Client: A tyrosine on one of the target's helices lies against aromatic and leucine side chains of my 75-residue minibinder. The target is a prevent-host-death family protein from Sphingobacteriaceae.

The target sequence is MEKVMETQFVTDATGTPVRVIMDYQDYVKIAEQLHLPLTATTTVKERNPLDWYSLTESANSILNGLVALASRETRKEQNKPNPDQKRIEGLGKLRKEVIEALNDNENFSSQERMEHVIEKYSPILLAEKKKLQF

The starting binder is MERMMRRLERLERRLDRYARQGNEEAVQWRGFARRQLARMEAAIREGYGEDAEQNMVREGELLARLVEELLRRMS

Backbone model:
Amino acid sequence: MEKVMETQFVTDATGTPVRVIMDYQDYVKIAEQLHLPLTATTTVKERNPLDWYSLTESANSILNGLVALASRETRKEQNKPNPDQKRIEGLGKLRKEVIEALNDNENFSSQERMEHVIEKYSPILLAEKKKLQF
Amino acid sequence: MERMMRRLERLERRLDRYARQGNEEAVQWRGFARRQLARMEAAIREGYGEDAEQNMVREGELLARLVEELLRRMS
Repeated sequence: MEKVMETQFVTDATGTPVRVIMDYQDYVKIAEQLHLPLTATTTVKERNPLDWYSLTESANSILNGLVALASRETRKEQNKPNPDQKRIEGLGKLRKEVIEALNDNENFSSQERMEHVIEKYSPILLAEKKKLQF
Repeated sequence: MERMMRRLERLERRLDRYARQGNEEAVQWRGFARRQLARMEAAIREGYGEDAEQNMVREGELLARLVEELLRRMS
């Protein structure tokens, strides 16, 4: 049977409880049983709660940049008098891979996944831009 | 794409009012909105293509929902 936890409540002028006071060790036990992060509530502060969205912005910008680059460079190569078919094929494969990455919700499901996307595709975008001498 | 840009422009103006009052969270989200709008404008100007524009609309929708939630909390 469950242990009854001792608690105290602070109420407002209408009698509505607005705060609870409990033993810290009891709180720790509850948090552990519920898999709640202790450090996120007492010690760790993400001082910029926007870090998650900054990663989302960076990952999307890189992947969109690759789609745009691949599409633009394919059109430019196709318009040449003697198009390089290997380059067109490579750009097409890159574009397909990147679109699949954009459509994979798991790539954006966590900070770690978005960091992996950035680490993988940022050098690819830079390398492709260097091929254009821009 | 034009409809999303107009939606983001309206949200940016609402964020700007709070940002001018010193709300630092609004300053940060205003930055995201401004950068997203600039990228969408560049995509149109340079003809990035339908796939890139569709993805930017999806990204814009996420941003818009987050900003709308923020503005709701501020009201």

Consultant: That tyrosine is target Y53, part of a helical surface facing the binder's helices 2 and 3 and the loop between them. Every structure and effect here comes from computational prediction, with nothing measured in a lab.

Client: In binder helix 2, W29 rests on target L50 and Y53. What does W29D do?

Consultant: The predicted effect is strongly negative. No reliable binding pose emerges, probably because a small, charged aspartate cannot cover that nonpolar patch.

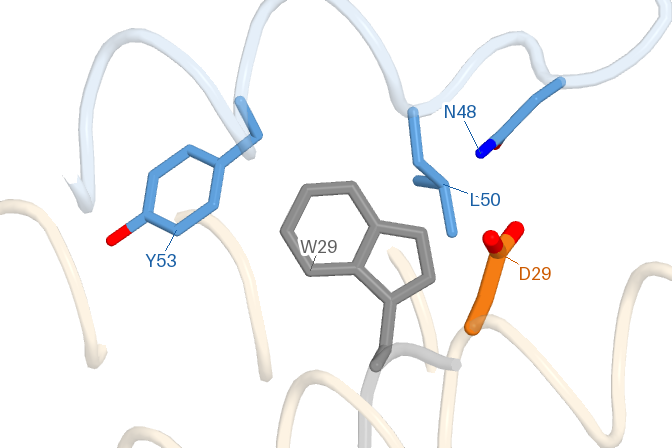
W29D near target N48, L50 and Y53, with the old side chain gray, the new one orange and target residues blue. In every panel, a dashed line is a polar contact in that particular model; the discussion ignores those that don't recur across predictions.

Client: Binder L63, in helix 3, also touches target Y53. How about L63A?

Consultant: It is expected to hurt badly. The binder's placement becomes uncertain, suggesting that alanine is too short to support the tyrosine.

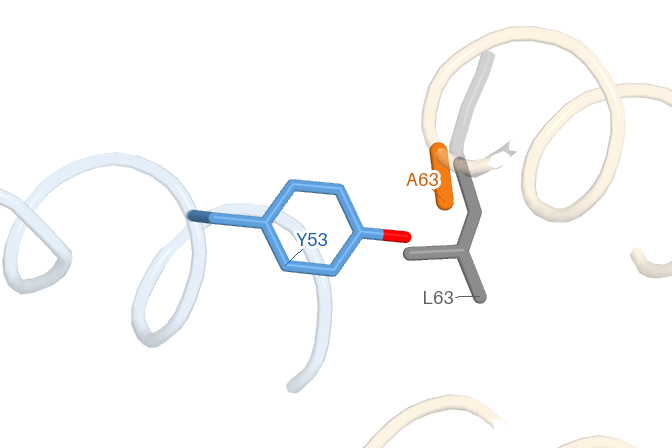
L63A beside target Y53.

Client: And Q21E, in helix 1, where the glutamine has no steady target contact?

Consultant: Predicted binding is essentially unchanged. Glutamate finds no partner either, so the start remains the incumbent, the best design so far.

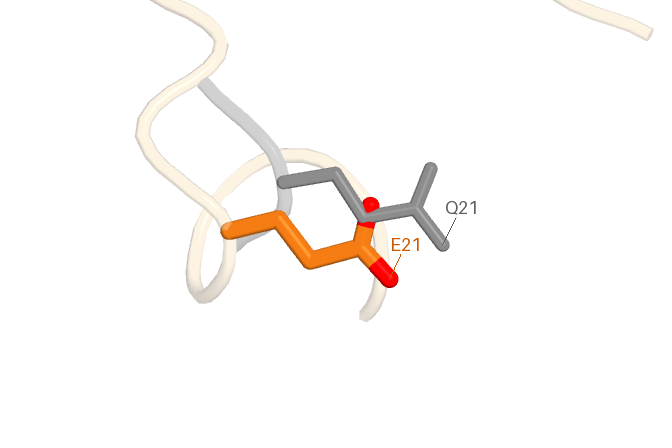
Q21E, with no target residue close enough to show.

Client: In the binder's loop, Y48 lies against target A68. What happens with Y48W?

Consultant: Predicted binding is much stronger, and this becomes the incumbent. The tryptophan covers target V67 and A68 and makes a backbone hydrogen bond with target R95. Elsewhere, binder N55 and E59 gain hydrogen bonds to target N103 and Y53, respectively. The broader ring system may seat the whole interface better.

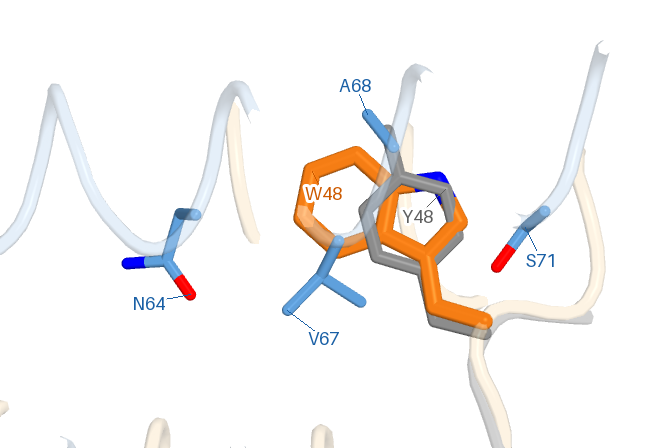
Y48W among target N64, V67, A68 and S71.

Client: Binder N55, in helix 3, now touches target L102 and hydrogen-bonds to target N103. What about N55W?

Consultant: That is expected to reduce affinity sharply. There is no trustworthy pose, perhaps because tryptophan needs more room than this spot offers.

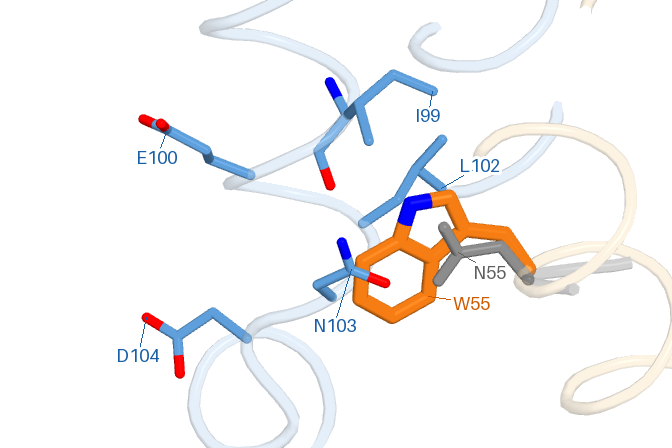
N55W near target I99, L102 and N103.

Client: On the same helix, E59 hydrogen-bonds to target Y53 and leans on target N60. How does E59V fare?

Consultant: It has a large negative predicted effect. The complex is poorly defined, plausibly because valine has neither glutamate's reach nor its hydrogen-bonding group.

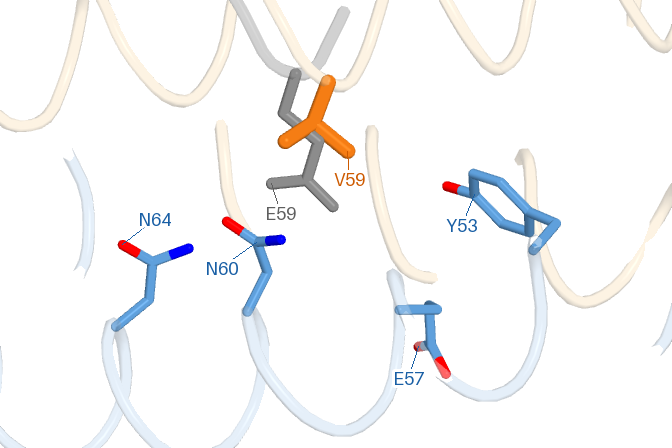
E59V with target Y53, E57, N60 and N64.

Client: Binder W29 currently contacts target P49, L50 and Y53. What does W29Y give?

Consultant: Much weaker predicted binding. Tyrosine keeps only target L50, while binder L62 loses target Y53 and binder N55 loses its bond to target N103. Tryptophan's full breadth seems to matter.

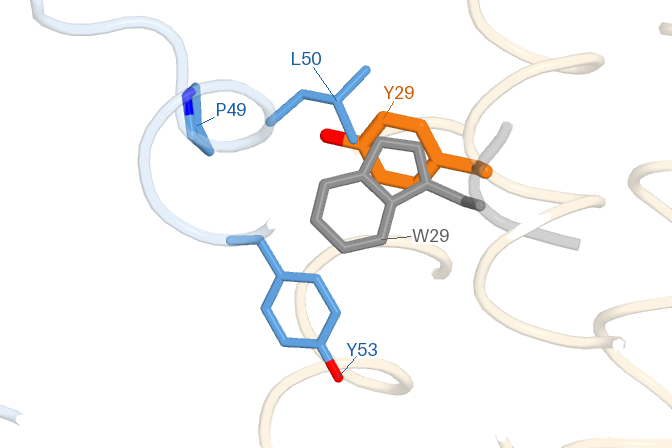
W29Y beside target P49, L50 and Y53.

Client: Binder F32, in helix 2, sits among target L50, Y53, S54 and E57. And F32Y?

Consultant: The mutation is expected to hurt greatly. No dependable pose remains; the added hydroxyl may be crowded, or buried without a partner.

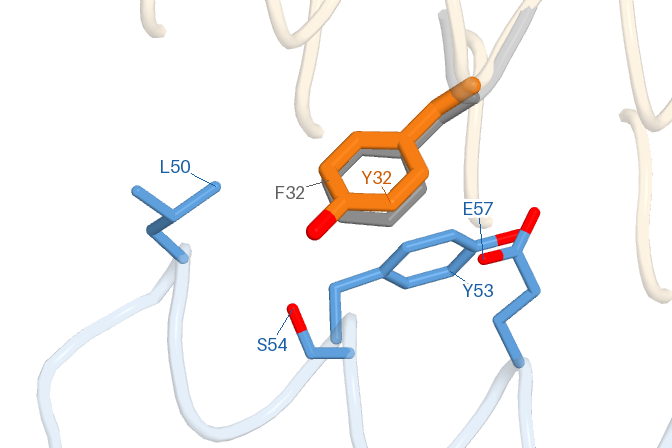
F32Y among target L50, Y53, S54 and E57.

Client: What about E41R+N55A? Binder E41, in helix 2, has no steady target contact, while N55 meets target L102 and N103.

Consultant: The pair is expected to enhance affinity, and both mutations join W48 in the incumbent. Binder R41 still has no steady partner, and A55 keeps target L102 but gives up the hydrogen bond. A small nonpolar group may suit that spot, though neither mutation can be credited alone.

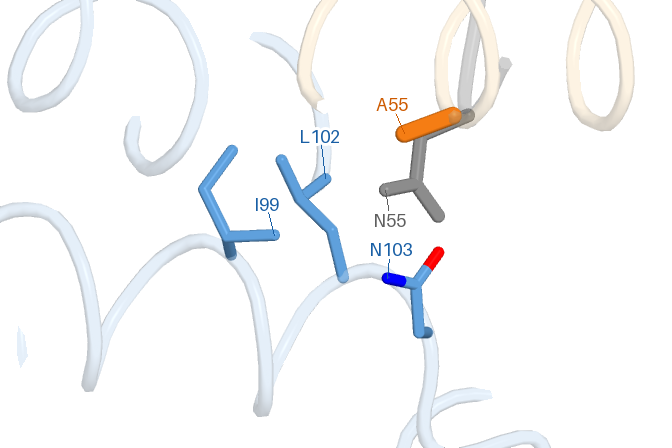
N55A near target I99, L102 and N103.

Client: Binder F32 still touches target L50, Y53, S54 and E57. How does F32Y fare in this background?

Consultant: Predicted binding is again far weaker. The pose is uncertain here too, consistent with a local problem with the hydroxyl.

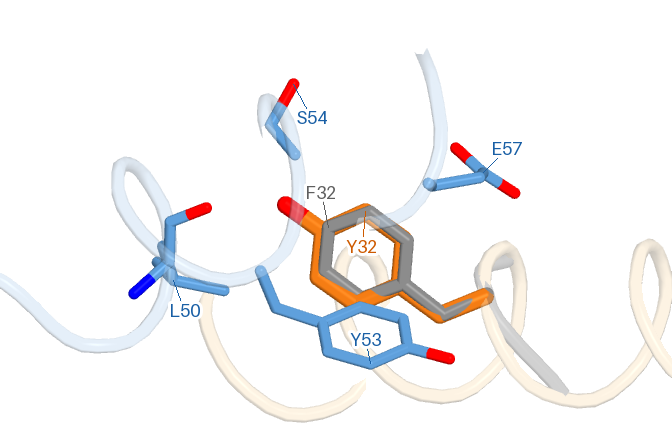
F32Y with target L50, Y53, S54 and E57.

Client: Binder A55 rests against target L102. What does A55G do?

Consultant: The predicted effect is negative. Glycine makes a backbone hydrogen bond with target N103 but loses the leucine contact. Alanine's methyl probably supplies useful packing, and glycine also tends to loosen helices.

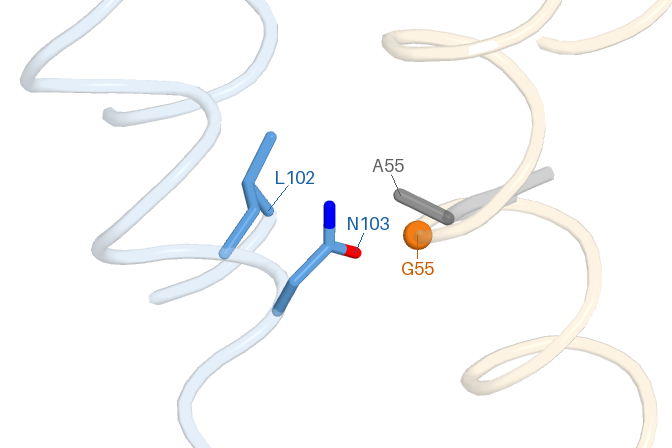
A55G beside target L102 and N103.

Client: And W29Y+F32Y? Both original rings touch target L50 and Y53, with the tryptophan also reaching target P49, and the phenylalanine target S54 and E57.

Consultant: Together they are expected to reduce affinity greatly. No credible pose appears, in keeping with each mutation's separate result.

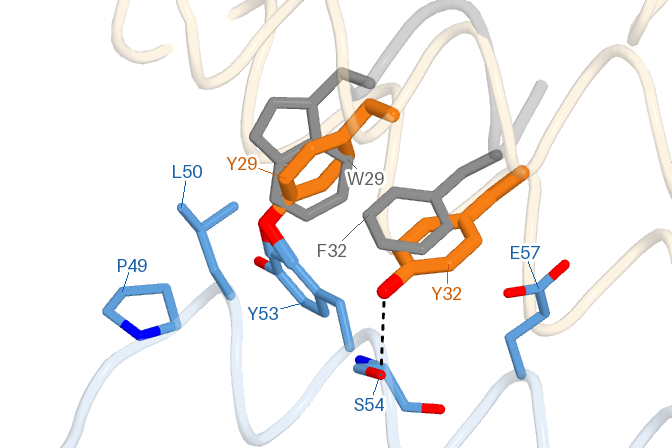
W29Y+F32Y near target P49, L50, Y53, S54 and E57.

Client: Binder R39, in helix 2, forms a salt bridge with target E57. How about R39S?

Consultant: Predicted binding is much weaker. The binder cannot be placed reliably, probably because short, neutral serine cannot replace arginine's charge and reach.

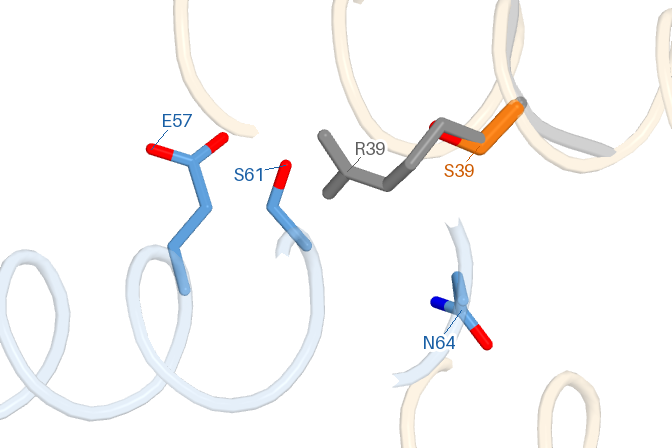
R39S with target E57, S61 and N64.

Client: In helix 3, binder A52 only grazes target V67, R95 and I99. What happens with A52V?

Consultant: It is expected to help, and the incumbent takes it on. Valine nestles against target V67, I99 and L102, apparently filling spare nonpolar space. Binder R39 gains contact with target S61 and a hydrogen bond to target N64, while binder D51 loses its salt bridge to target R95 and its contact with target I99.

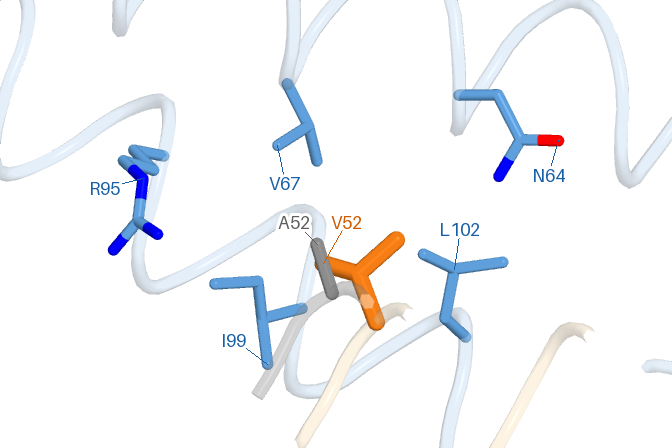
A52V among target N64, V67, R95, I99 and L102.

Client: Binder E46, in helix 2, has a salt bridge to target R72. What does E46W give?

Consultant: A strongly negative predicted effect. The pose becomes unreliable, perhaps through loss of the charge pair, added bulk, or both.

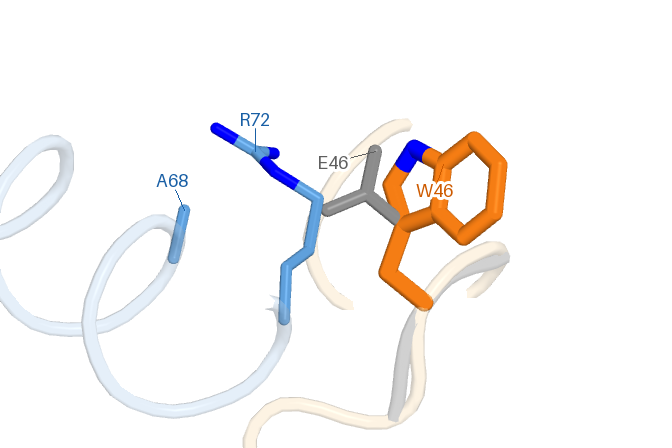
E46W beside target A68 and R72.

Client: With binder V52 against target V67, I99 and L102, how does V52F fare?

Consultant: It is expected to hurt severely. Phenylalanine touches target N64, V67 and L102 but loses target I99. Binder D51 regains its salt bridge, yet binder R39 and W48 lose packing against target S61 and N64, respectively. The ring probably overfills a space that valine fits.

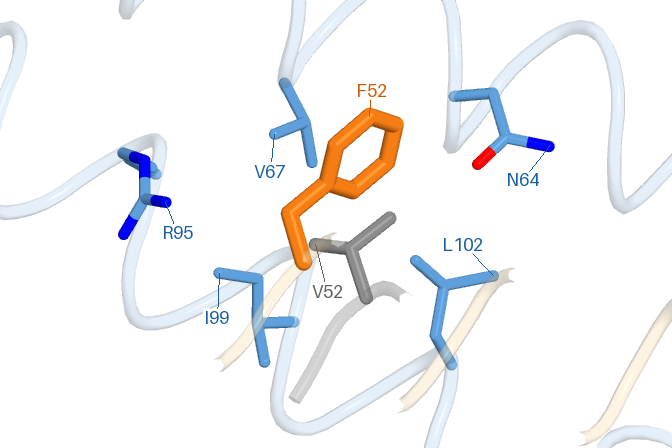
V52F among target N64, V67, R95, I99 and L102.

Client: Binder Q36, in helix 2, just brushes target Y53. And Q36L?

Consultant: Predicted binding is stronger, making this design the incumbent. Leucine also only skims the tyrosine, so the contacts do not explain the gain.

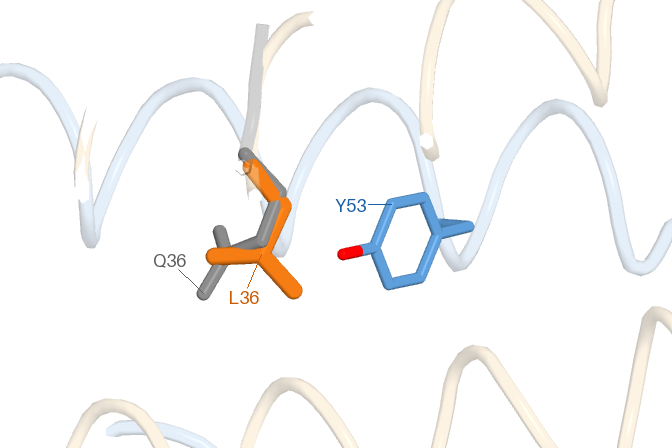
Q36L beside target Y53.

Client: Binder R58, in helix 3, hydrogen-bonds to target N103. What about R58L?

Consultant: The predicted effect is about neutral, and the incumbent keeps R58. Leucine makes no lasting target contact, which suggests the hydrogen bond contributes little.

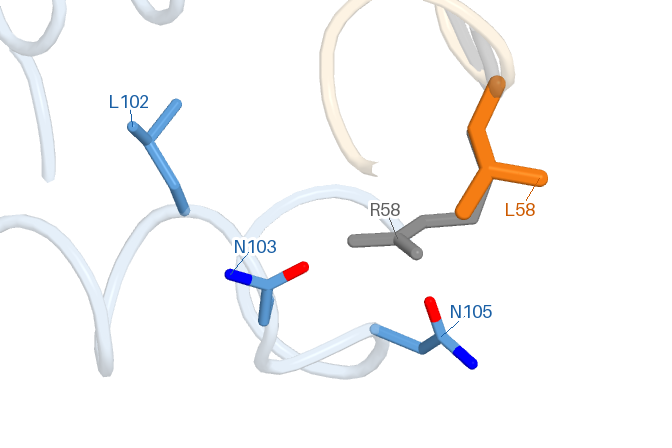
R58L near target L102, N103 and N105.

Client: Which design comes out best overall?

Consultant: The one carrying Q36L+E41R+Y48W+A52V+N55A, with a confidently modelled interface and far stronger predicted binding than the start.

Its sequence is MERMMRRLERLERRLDRYARQGNEEAVQWRGFARRLLARMRAAIREGWGEDVEQAMVREGELLARLVEELLRRMS

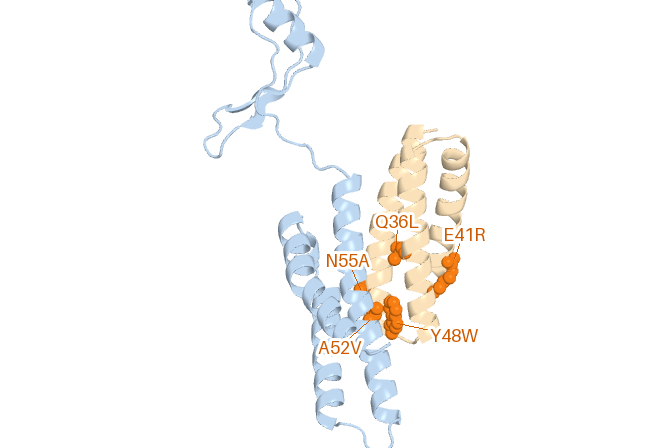
The whole final complex, with the target pale blue, the binder pale orange and side chains that differ from the start as orange spheres.

Client: So what does this target want from a binder?

Consultant: Around target L50 and Y53, the predictions favor nonpolar cover from binder W29, F32 and L63, with binder E59 hydrogen-bonding to the tyrosine. They also prefer leucine at binder position 36, for unclear reasons.

At the patch formed by target V67, A68, I99 and L102, they favor matched sizes on the binder: broad tryptophan at 48, medium valine at 52 and small alanine at 55, though alanine's advantage over asparagine is not separated from E41R. They also favor keeping binder E46 opposite target R72, and a long, charged R39, which in the best design hydrogen-bonds to target S61 and N64.

On the binder, the predictions argue against tyrosine at 29 or 32, aspartate at 29, large rings at 46, 52 or 55, glycine at 55, and shortened side chains at 39, 59 or 63.